The target is ribosomal silencing factor RsfS from Gammaproteobacteria.

Target sequence: MRTEDLLHCTLNDLSDLKAVNVRPIDVRKITPLADYMVIATGNSSRHVRSIAENLITHMKGRMVCPGGIEGDKDDEWVLVDLGDVIVHIMQQRTRDFYNLEKLWAPVYQDQDEEVALA

Starting antibody Fv, numbered sequentially along each chain: VH: QVQLVQSGAEVKKPGASVKVSCKAFGYTFNYIFLHWVRQAPGQGLEWVGWIYPVAGNTNYAQKFQGRVTMTRDTSISTAYMELSRLRSDDTAVYYCARPYEDPRSFGIWGQGTMVTVSS VL: DIQMTQSPSSVSASVGDRVTIACRASESVSDYFNWYQQRPGKAPQLLIYAASKLASGVPSRFSGSGSGTDFTLTINSLQPEDFATYYCQQMSPDGSTFGGGTKLEIK

Structure prediction before any mutation:
Amino acid sequence: MRTEDLLHCTLNDLSDLKAVNVRPIDVRKITPLADYMVIATGNSSRHVRSIAENLITHMKGRMVCPGGIEGDKDDEWVLVDLGDVIVHIMQQRTRDFYNLEKLWAPVYQDQDEEVALA
Amino acid sequence: QVQLVQSGAEVKKPGASVKVSCKAFGYTFNYIFLHWVRQAPGQGLEWVGWIYPVAGNTNYAQKFQGRVTMTRDTSISTAYMELSRLRSDDTAVYYCARPYEDPRSFGIWGQGTMVTVSS
Amino acid sequence: DIQMTQSPSSVSASVGDRVTIACRASESVSDYFNWYQQRPGKAPQLLIYAASKLASGVPSRFSGSGSGTDFTLTINSLQPEDFATYYCQQMSPDGSTFGGGTKLEIK
Repeated sequence: MRTEDLLHCTLNDLSDLKAVNVRPIDVRKITPLADYMVIATGNSSRHVRSIAENLITHMKGRMVCPGGIEGDKDDEWVLVDLGDVIVHIMQQRTRDFYNLEKLWAPVYQDQDEEVALA
Repeated sequence: QVQLVQSGAEVKKPGASVKVSCKAFGYTFNYIFLHWVRQAPGQGLEWVGWIYPVAGNTNYAQKFQGRVTMTRDTSISTAYMELSRLRSDDTAVYYCARPYEDPRSFGIWGQGTMVTVSS
Repeated sequence: DIQMTQSPSSVSASVGDRVTIACRASESVSDYFNWYQQRPGKAPQLLIYAASKLASGVPSRFSGSGSGTDFTLTINSLQPEDFATYYCQQMSPDGSTFGGGTKLEIK
């Protein structure tokens, strides 16, 4: 699957489970490790886990082999590794604390213009 | 199992530099913050800084600004902390640590690396 | 920097005693506050996270409480294996600071 198609599927799956404030970031200029980082918020531990598990299930149905799920005891932050797309699903207070968007701020601003879809 | 394994003890003279390594096992090293903490003999814990391996971004405690450099090699899941212009009061055990039980706590620690700075 | 003042610096107690260790932050912190146990010659181990939640494998005789600037660690029914040094920690986006430690000695 092409990276752009993987990203599109990822964003749709997140939206289908009502993930909040979904932000894709093109990280190819910054790291060779992934093409996109996607940051999204879940409203509760269960919602965060459900978003992550739904994403894994749907990607397997698309013949995408996920690298896995990694998370903390209370699902404050769950990482879903889809290879070229890395998804961070966080409760709001954890997202605010780490503010990963700030780490990518120069690239994030440029990407908003490029990732804004028709 | 999730594990952090550090390089061996170092003995250095004042004015030299030291580079300590921390190799990660059993988790996705690239996307988890990694912290460094030191402890002088008979003293408490002192936070040195963090690195976010995927981006290489760092944040250092003010005390160490200008003397510490944190880097990583994502191909071998290894973080490094280099401390320059060493002084005798830099003698300490240096730990790497990562979030584990909660994203804001250090649930996994390396075994520690003793750095001795002596004339 | 947020200063963490931990008291007492040491305490001597008997098996079965209740021990309380205090930690005060120089400014308000949320529940981004942790306690660690360190046995001699070992790395610290997470004991309490988010001010009051027990880490995996930690006995229920340990408890944490507090908010804002004032936090406590309580050990009910002290056991011989609880001989260690205890550290409080605050986490902020700009960094972390630890308390000075409390050495617990078993009589």

The structures here are computed, and every binding effect is a prediction drawn from them rather than a measurement.

Does light A55→Y hurt binding? Yes, it is predicted to. This CDR-L2 alanine only grazes target K73. Tyrosine may be too bulky here, but the variant cannot be placed reliably enough to tell. The starting design remains the parent.

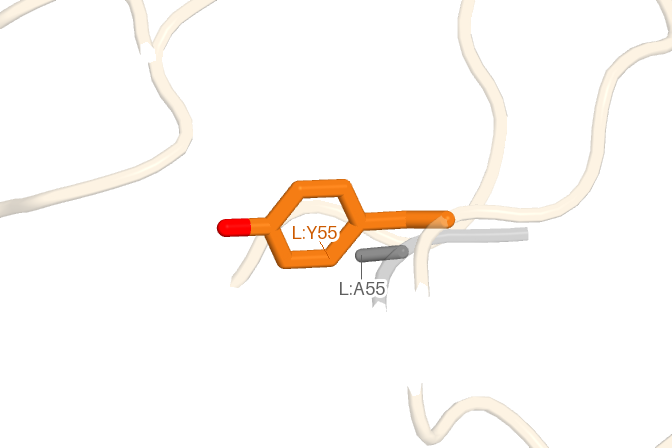
Light A55→Y, with the old side chain gray and the new one orange; target residues, blue in close-ups, are too distant to appear here. Here and below, any dashes link polar atoms that lie close in one sampled model; some don't hold up in repeat predictions, and the text doesn't count them.

Might the heavy F33→K + Y52→H variant bind more poorly? Yes, much poorer binding is expected. In the parent, these CDR-H1 and CDR-H2 rings together cover target W77, Y98, L100, L103 and W104. The variant has no dependable bound structure and is dropped. Polar replacements probably suit this greasy patch badly, though their effects cannot be separated.

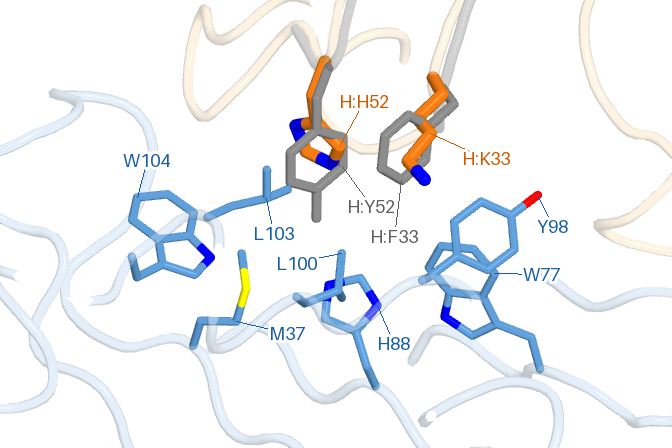
Heavy F33→K + Y52→H, laid onto the parent's pose beside target M37, W77, H88, Y98, L100, L103 and W104.

After heavy Y31→F + light S56→V, how well does the antibody bind? Probably less well than before. Heavy Y31 in CDR-H1 rests against target M37, L79 and I86, while light S56 in CDR-L2 brushes target K73. Each substitution removes a hydroxyl, but the variant's placement is too uncertain to show which matters. Neither is kept.

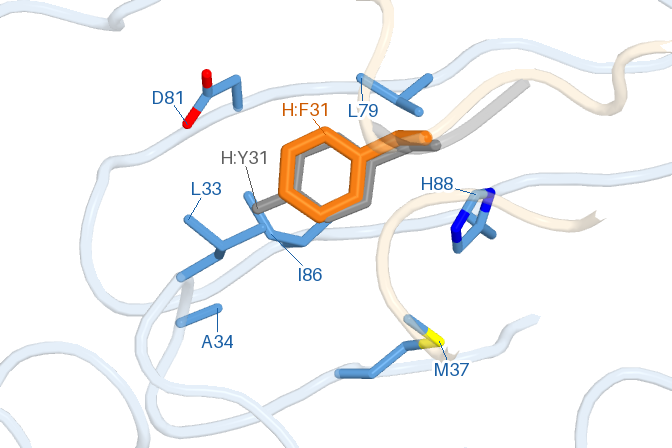
Heavy Y31→F among target residues including M37, L79, D81 and I86.

Does light M91→F reduce affinity? Yes, predicted affinity falls, so methionine stays. It sits in CDR-L3, just reaching target F97. A rigid ring may fit less easily than a flexible chain, although the new contacts are unresolved.

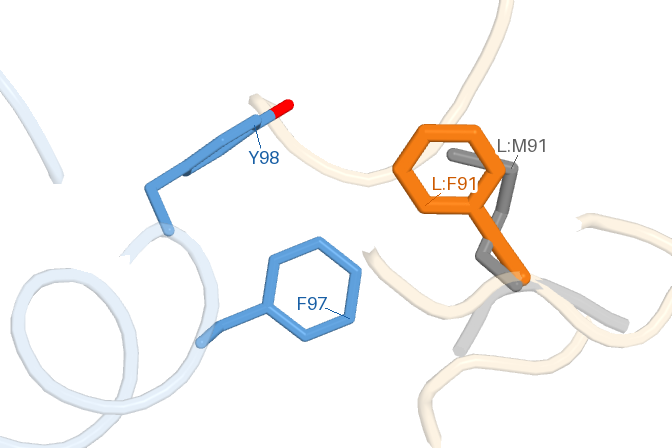
Light M91→F near target F97 and Y98.

Does heavy Y52→R hurt binding? Yes, badly, according to the prediction. The tyrosine lies against target L100, L103 and W104, whereas the arginine variant finds no convincing position and is discarded. Both replacements of this tyrosine are consistent with a patch that prefers a large, uncharged ring.

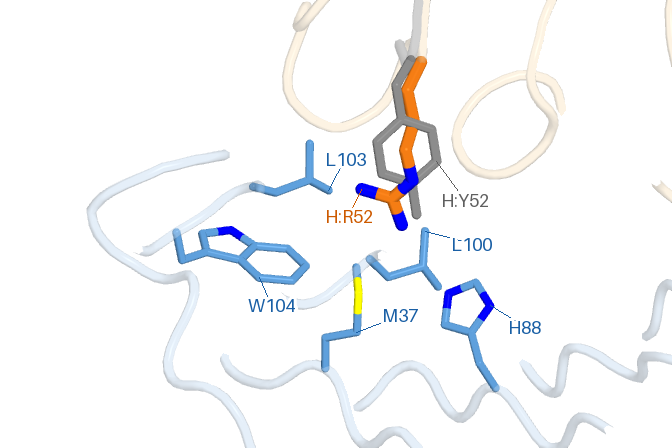
Heavy Y52→R facing target M37, H88, L100, L103 and W104.

Might the light S30→Y variant bind more poorly? No; it is expected to bind far better, and it becomes the parent. Neither side chain at this CDR-L1 position touches the target consistently. Elsewhere, heavy R104 gains a hydrogen bond to target T94, and light Y32 loses one to the backbone of target R93. These shifts do not explain so large a gain.

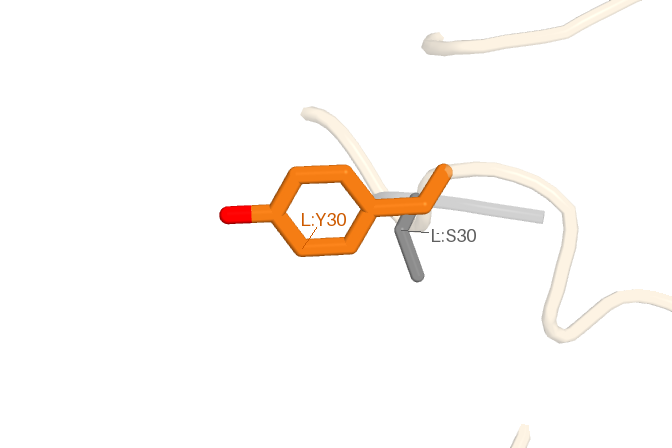
Light S30→Y, with no target residue near enough to draw.

After heavy V54→I + light P93→M, how well does the antibody bind? Better than before, the prediction says, and both substitutions carry forward. Heavy I54 in CDR-H2 keeps valine's backbone hydrogen bond to target T31 and its packing against T31, L33 and W104, and also reaches M37. Light M93 in CDR-L3 adds target Y98 to proline's contact with F97. Longer nonpolar side chains plausibly fill both sites better, but neither can be credited alone.

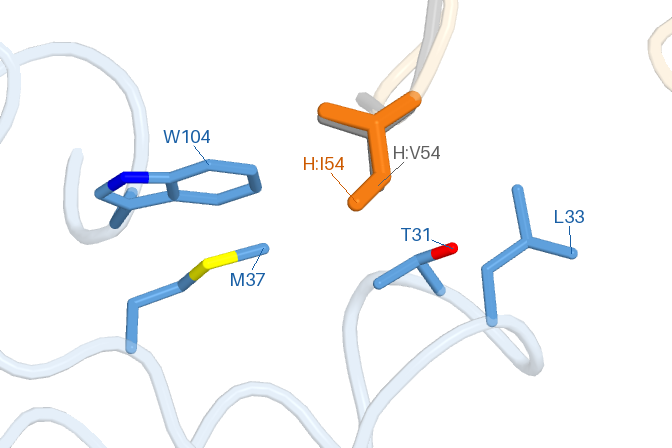
Heavy V54→I beside target T31, L33, M37 and W104.

Does heavy Y31→K + light Y32→N reduce affinity? Yes, computed affinity drops sharply, and the parent stands. Heavy Y31 contacts target L79, D81 and I86, while light Y32 in CDR-L1 leans on target F97. No trustworthy complex emerges for the variant, but losing aromatic packing at either site is a likely cost.

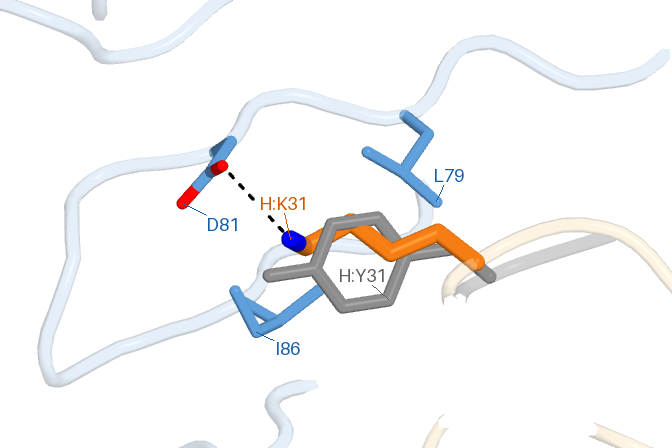
Heavy Y31→K near target L79, D81 and I86.

Does heavy R104→I hurt binding? No, it is predicted to help, and it joins the parent. The CDR-H3 arginine forms a salt bridge with target E76 and a hydrogen bond with T94, but also sits near the target's positive R93. Isoleucine retains only the packing against target F97. Relief from charge repulsion may outweigh the lost bonds. Contacts also shift elsewhere: heavy Y31 gains a hydrogen bond to target D81, while heavy F33 lets go of target L100 and L103.

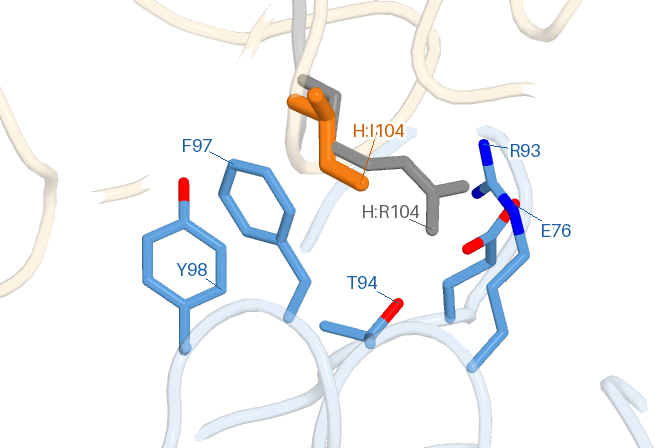
Heavy R104→I among target E76, R93, T94, F97 and Y98.

Might the heavy I104→P variant bind more poorly? Yes, far poorer binding is expected, so isoleucine stays. Proline still meets target F97, but neighboring heavy P103 loses target D72 and E76, and heavy Y100 loses target K73. A second consecutive proline probably forces CDR-H3 into a less suitable shape.

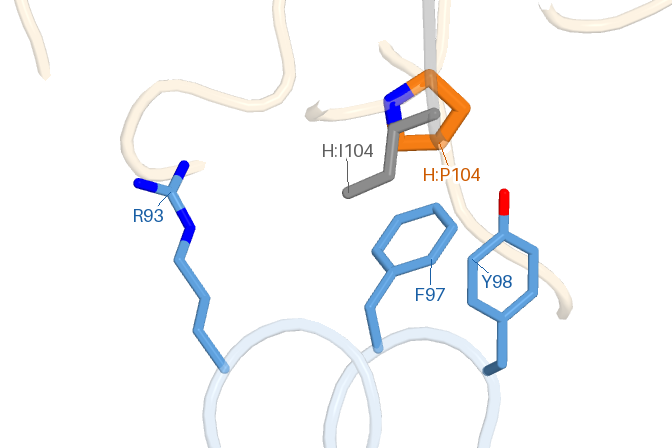
Heavy I104→P beside target R93, F97 and Y98.

After heavy W50→T, how well does the antibody bind? Much less well in the model, and the substitution is dropped. This CDR-H2 tryptophan only skims target L103, and threonine makes no lasting contact. That hardly accounts for the loss; perhaps the large ring braces the antibody's own binding loops.

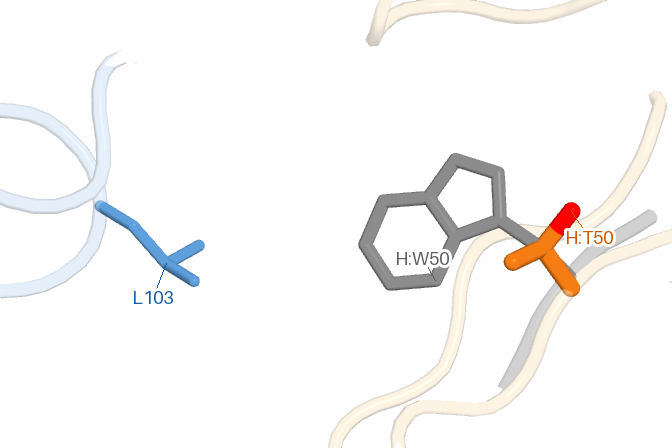
Heavy W50→T near target L103.

Does light A50→H + M93→L reduce affinity? Yes, modeled affinity decreases, and neither is kept. In CDR-L2, histidine turns a glancing contact with target R93 into packing and a hydrogen bond, while light D31 loses its backbone hydrogen bond to that arginine. Leucine touches target F97 and Y98 just as methionine does. The contacts leave the cause unclear.

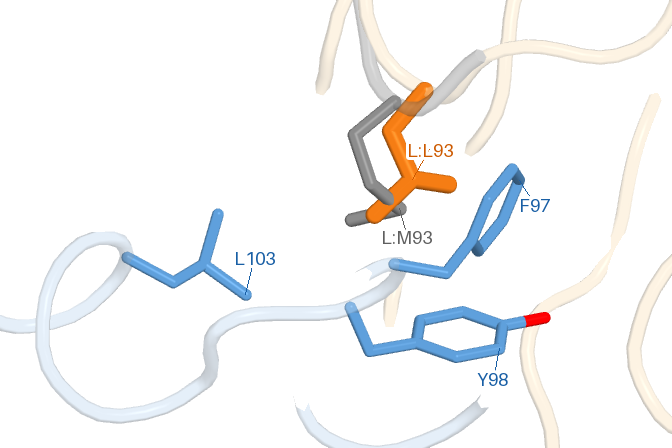
Light M93→L beside target F97, Y98 and L103.

Does heavy T28→R hurt binding? No, predicted binding is essentially unchanged, and the parent stays. In CDR-H1, arginine gives up threonine's side-chain hydrogen bond to target E70, but adds one to the backbone of target G67 and a salt bridge with D81. Meanwhile, heavy Y31 loses its own bond to target D81, so the gains and losses may cancel.

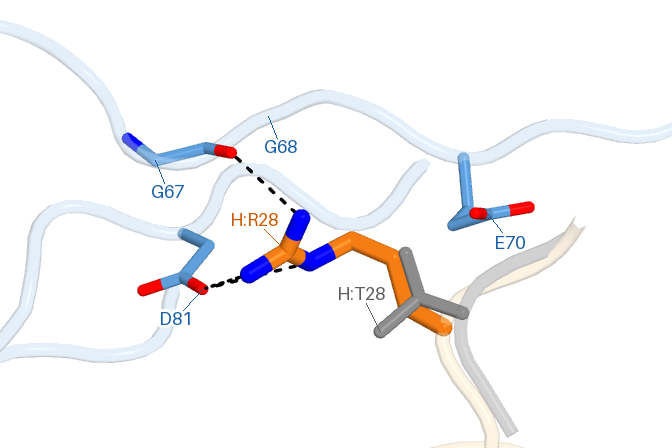
Heavy T28→R with target G67, G68, E70 and D81.

Might the heavy Y31→H variant bind more poorly? No; similar binding is expected, and tyrosine is retained. Histidine preserves the contact with target L79 and the hydrogen bond to D81, while trading target E70 for I86. A ring with a polar group may be what matters here. That also fits the phenylalanine and lysine steps, although each included a second substitution.

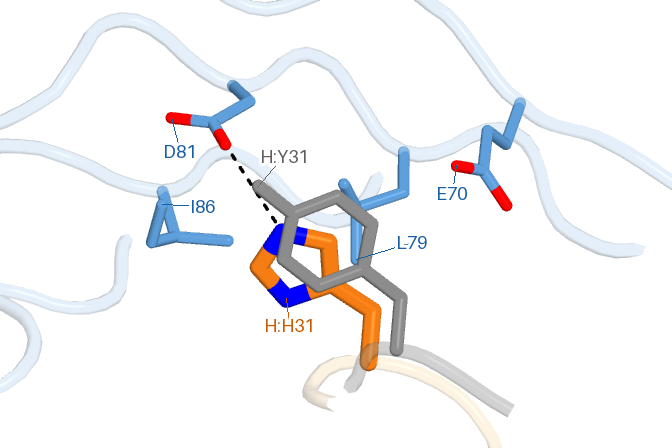
Heavy Y31→H among target E70, L79, D81 and I86.

After heavy D102→H + light S92→Y, how well does the antibody bind? It is predicted to bind less well, so both are set aside. In CDR-H3, histidine replaces an unfavorable charge pairing with target E76 by packing, but forfeits the salt bridge to target R93. In CDR-L3, serine grazes target F97, and tyrosine does little more, brushing D96 as well. The lost salt bridge is a plausible cause, though this step does not isolate it.

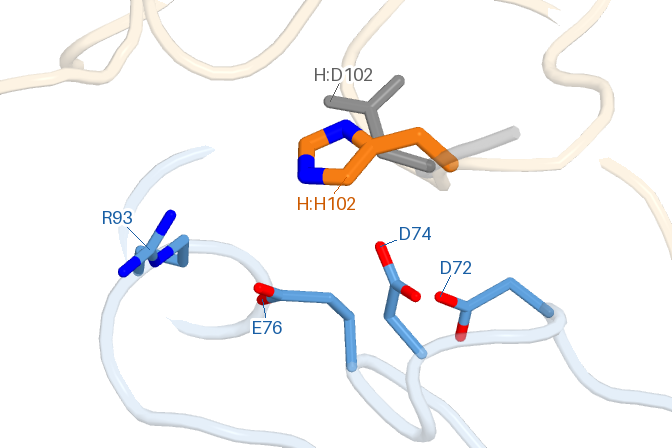
Heavy D102→H near target D72, D74, E76 and R93.

The best design carries heavy V54→I + heavy R104→I + light S30→Y + light P93→M, and is predicted to bind far better than the starting antibody.

Final sequence: VH: QVQLVQSGAEVKKPGASVKVSCKAFGYTFNYIFLHWVRQAPGQGLEWVGWIYPIAGNTNYAQKFQGRVTMTRDTSISTAYMELSRLRSDDTAVYYCARPYEDPISFGIWGQGTMVTVSS VL: DIQMTQSPSSVSASVGDRVTIACRASESVYDYFNWYQQRPGKAPQLLIYAASKLASGVPSRFSGSGSGTDFTLTINSLQPEDFATYYCQQMSMDGSTFGGGTKLEIK

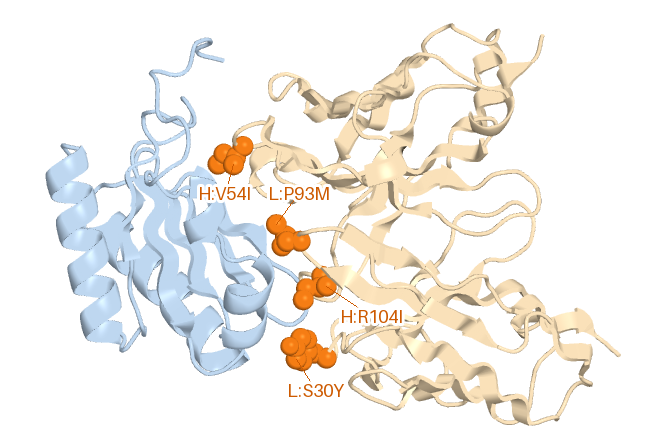
The whole final complex, with the target pale blue, the antibody pale orange and the side chains that differ from the start as orange spheres.

Against RsfS, the predictions favor aromatic and nonpolar side chains over the hydrophobic surface: heavy F33 on target W77 and Y98, heavy Y52 on target W104, and heavy I54 on target L33 and M37. Heavy I104 and light Y32, M91 and M93 gather around target F97.

Around that core, they favor a hydrogen-bonding ring at heavy 31 for target D81, acidic heavy D102 and light D31 for target R93, and basic light K53 for target D74. They also favor heavy W50 and light Y30, despite little or no direct contact.

They argue against positive charge on the hydrophobic patch, proline at heavy 104, and bulky rings at light 55 or 91.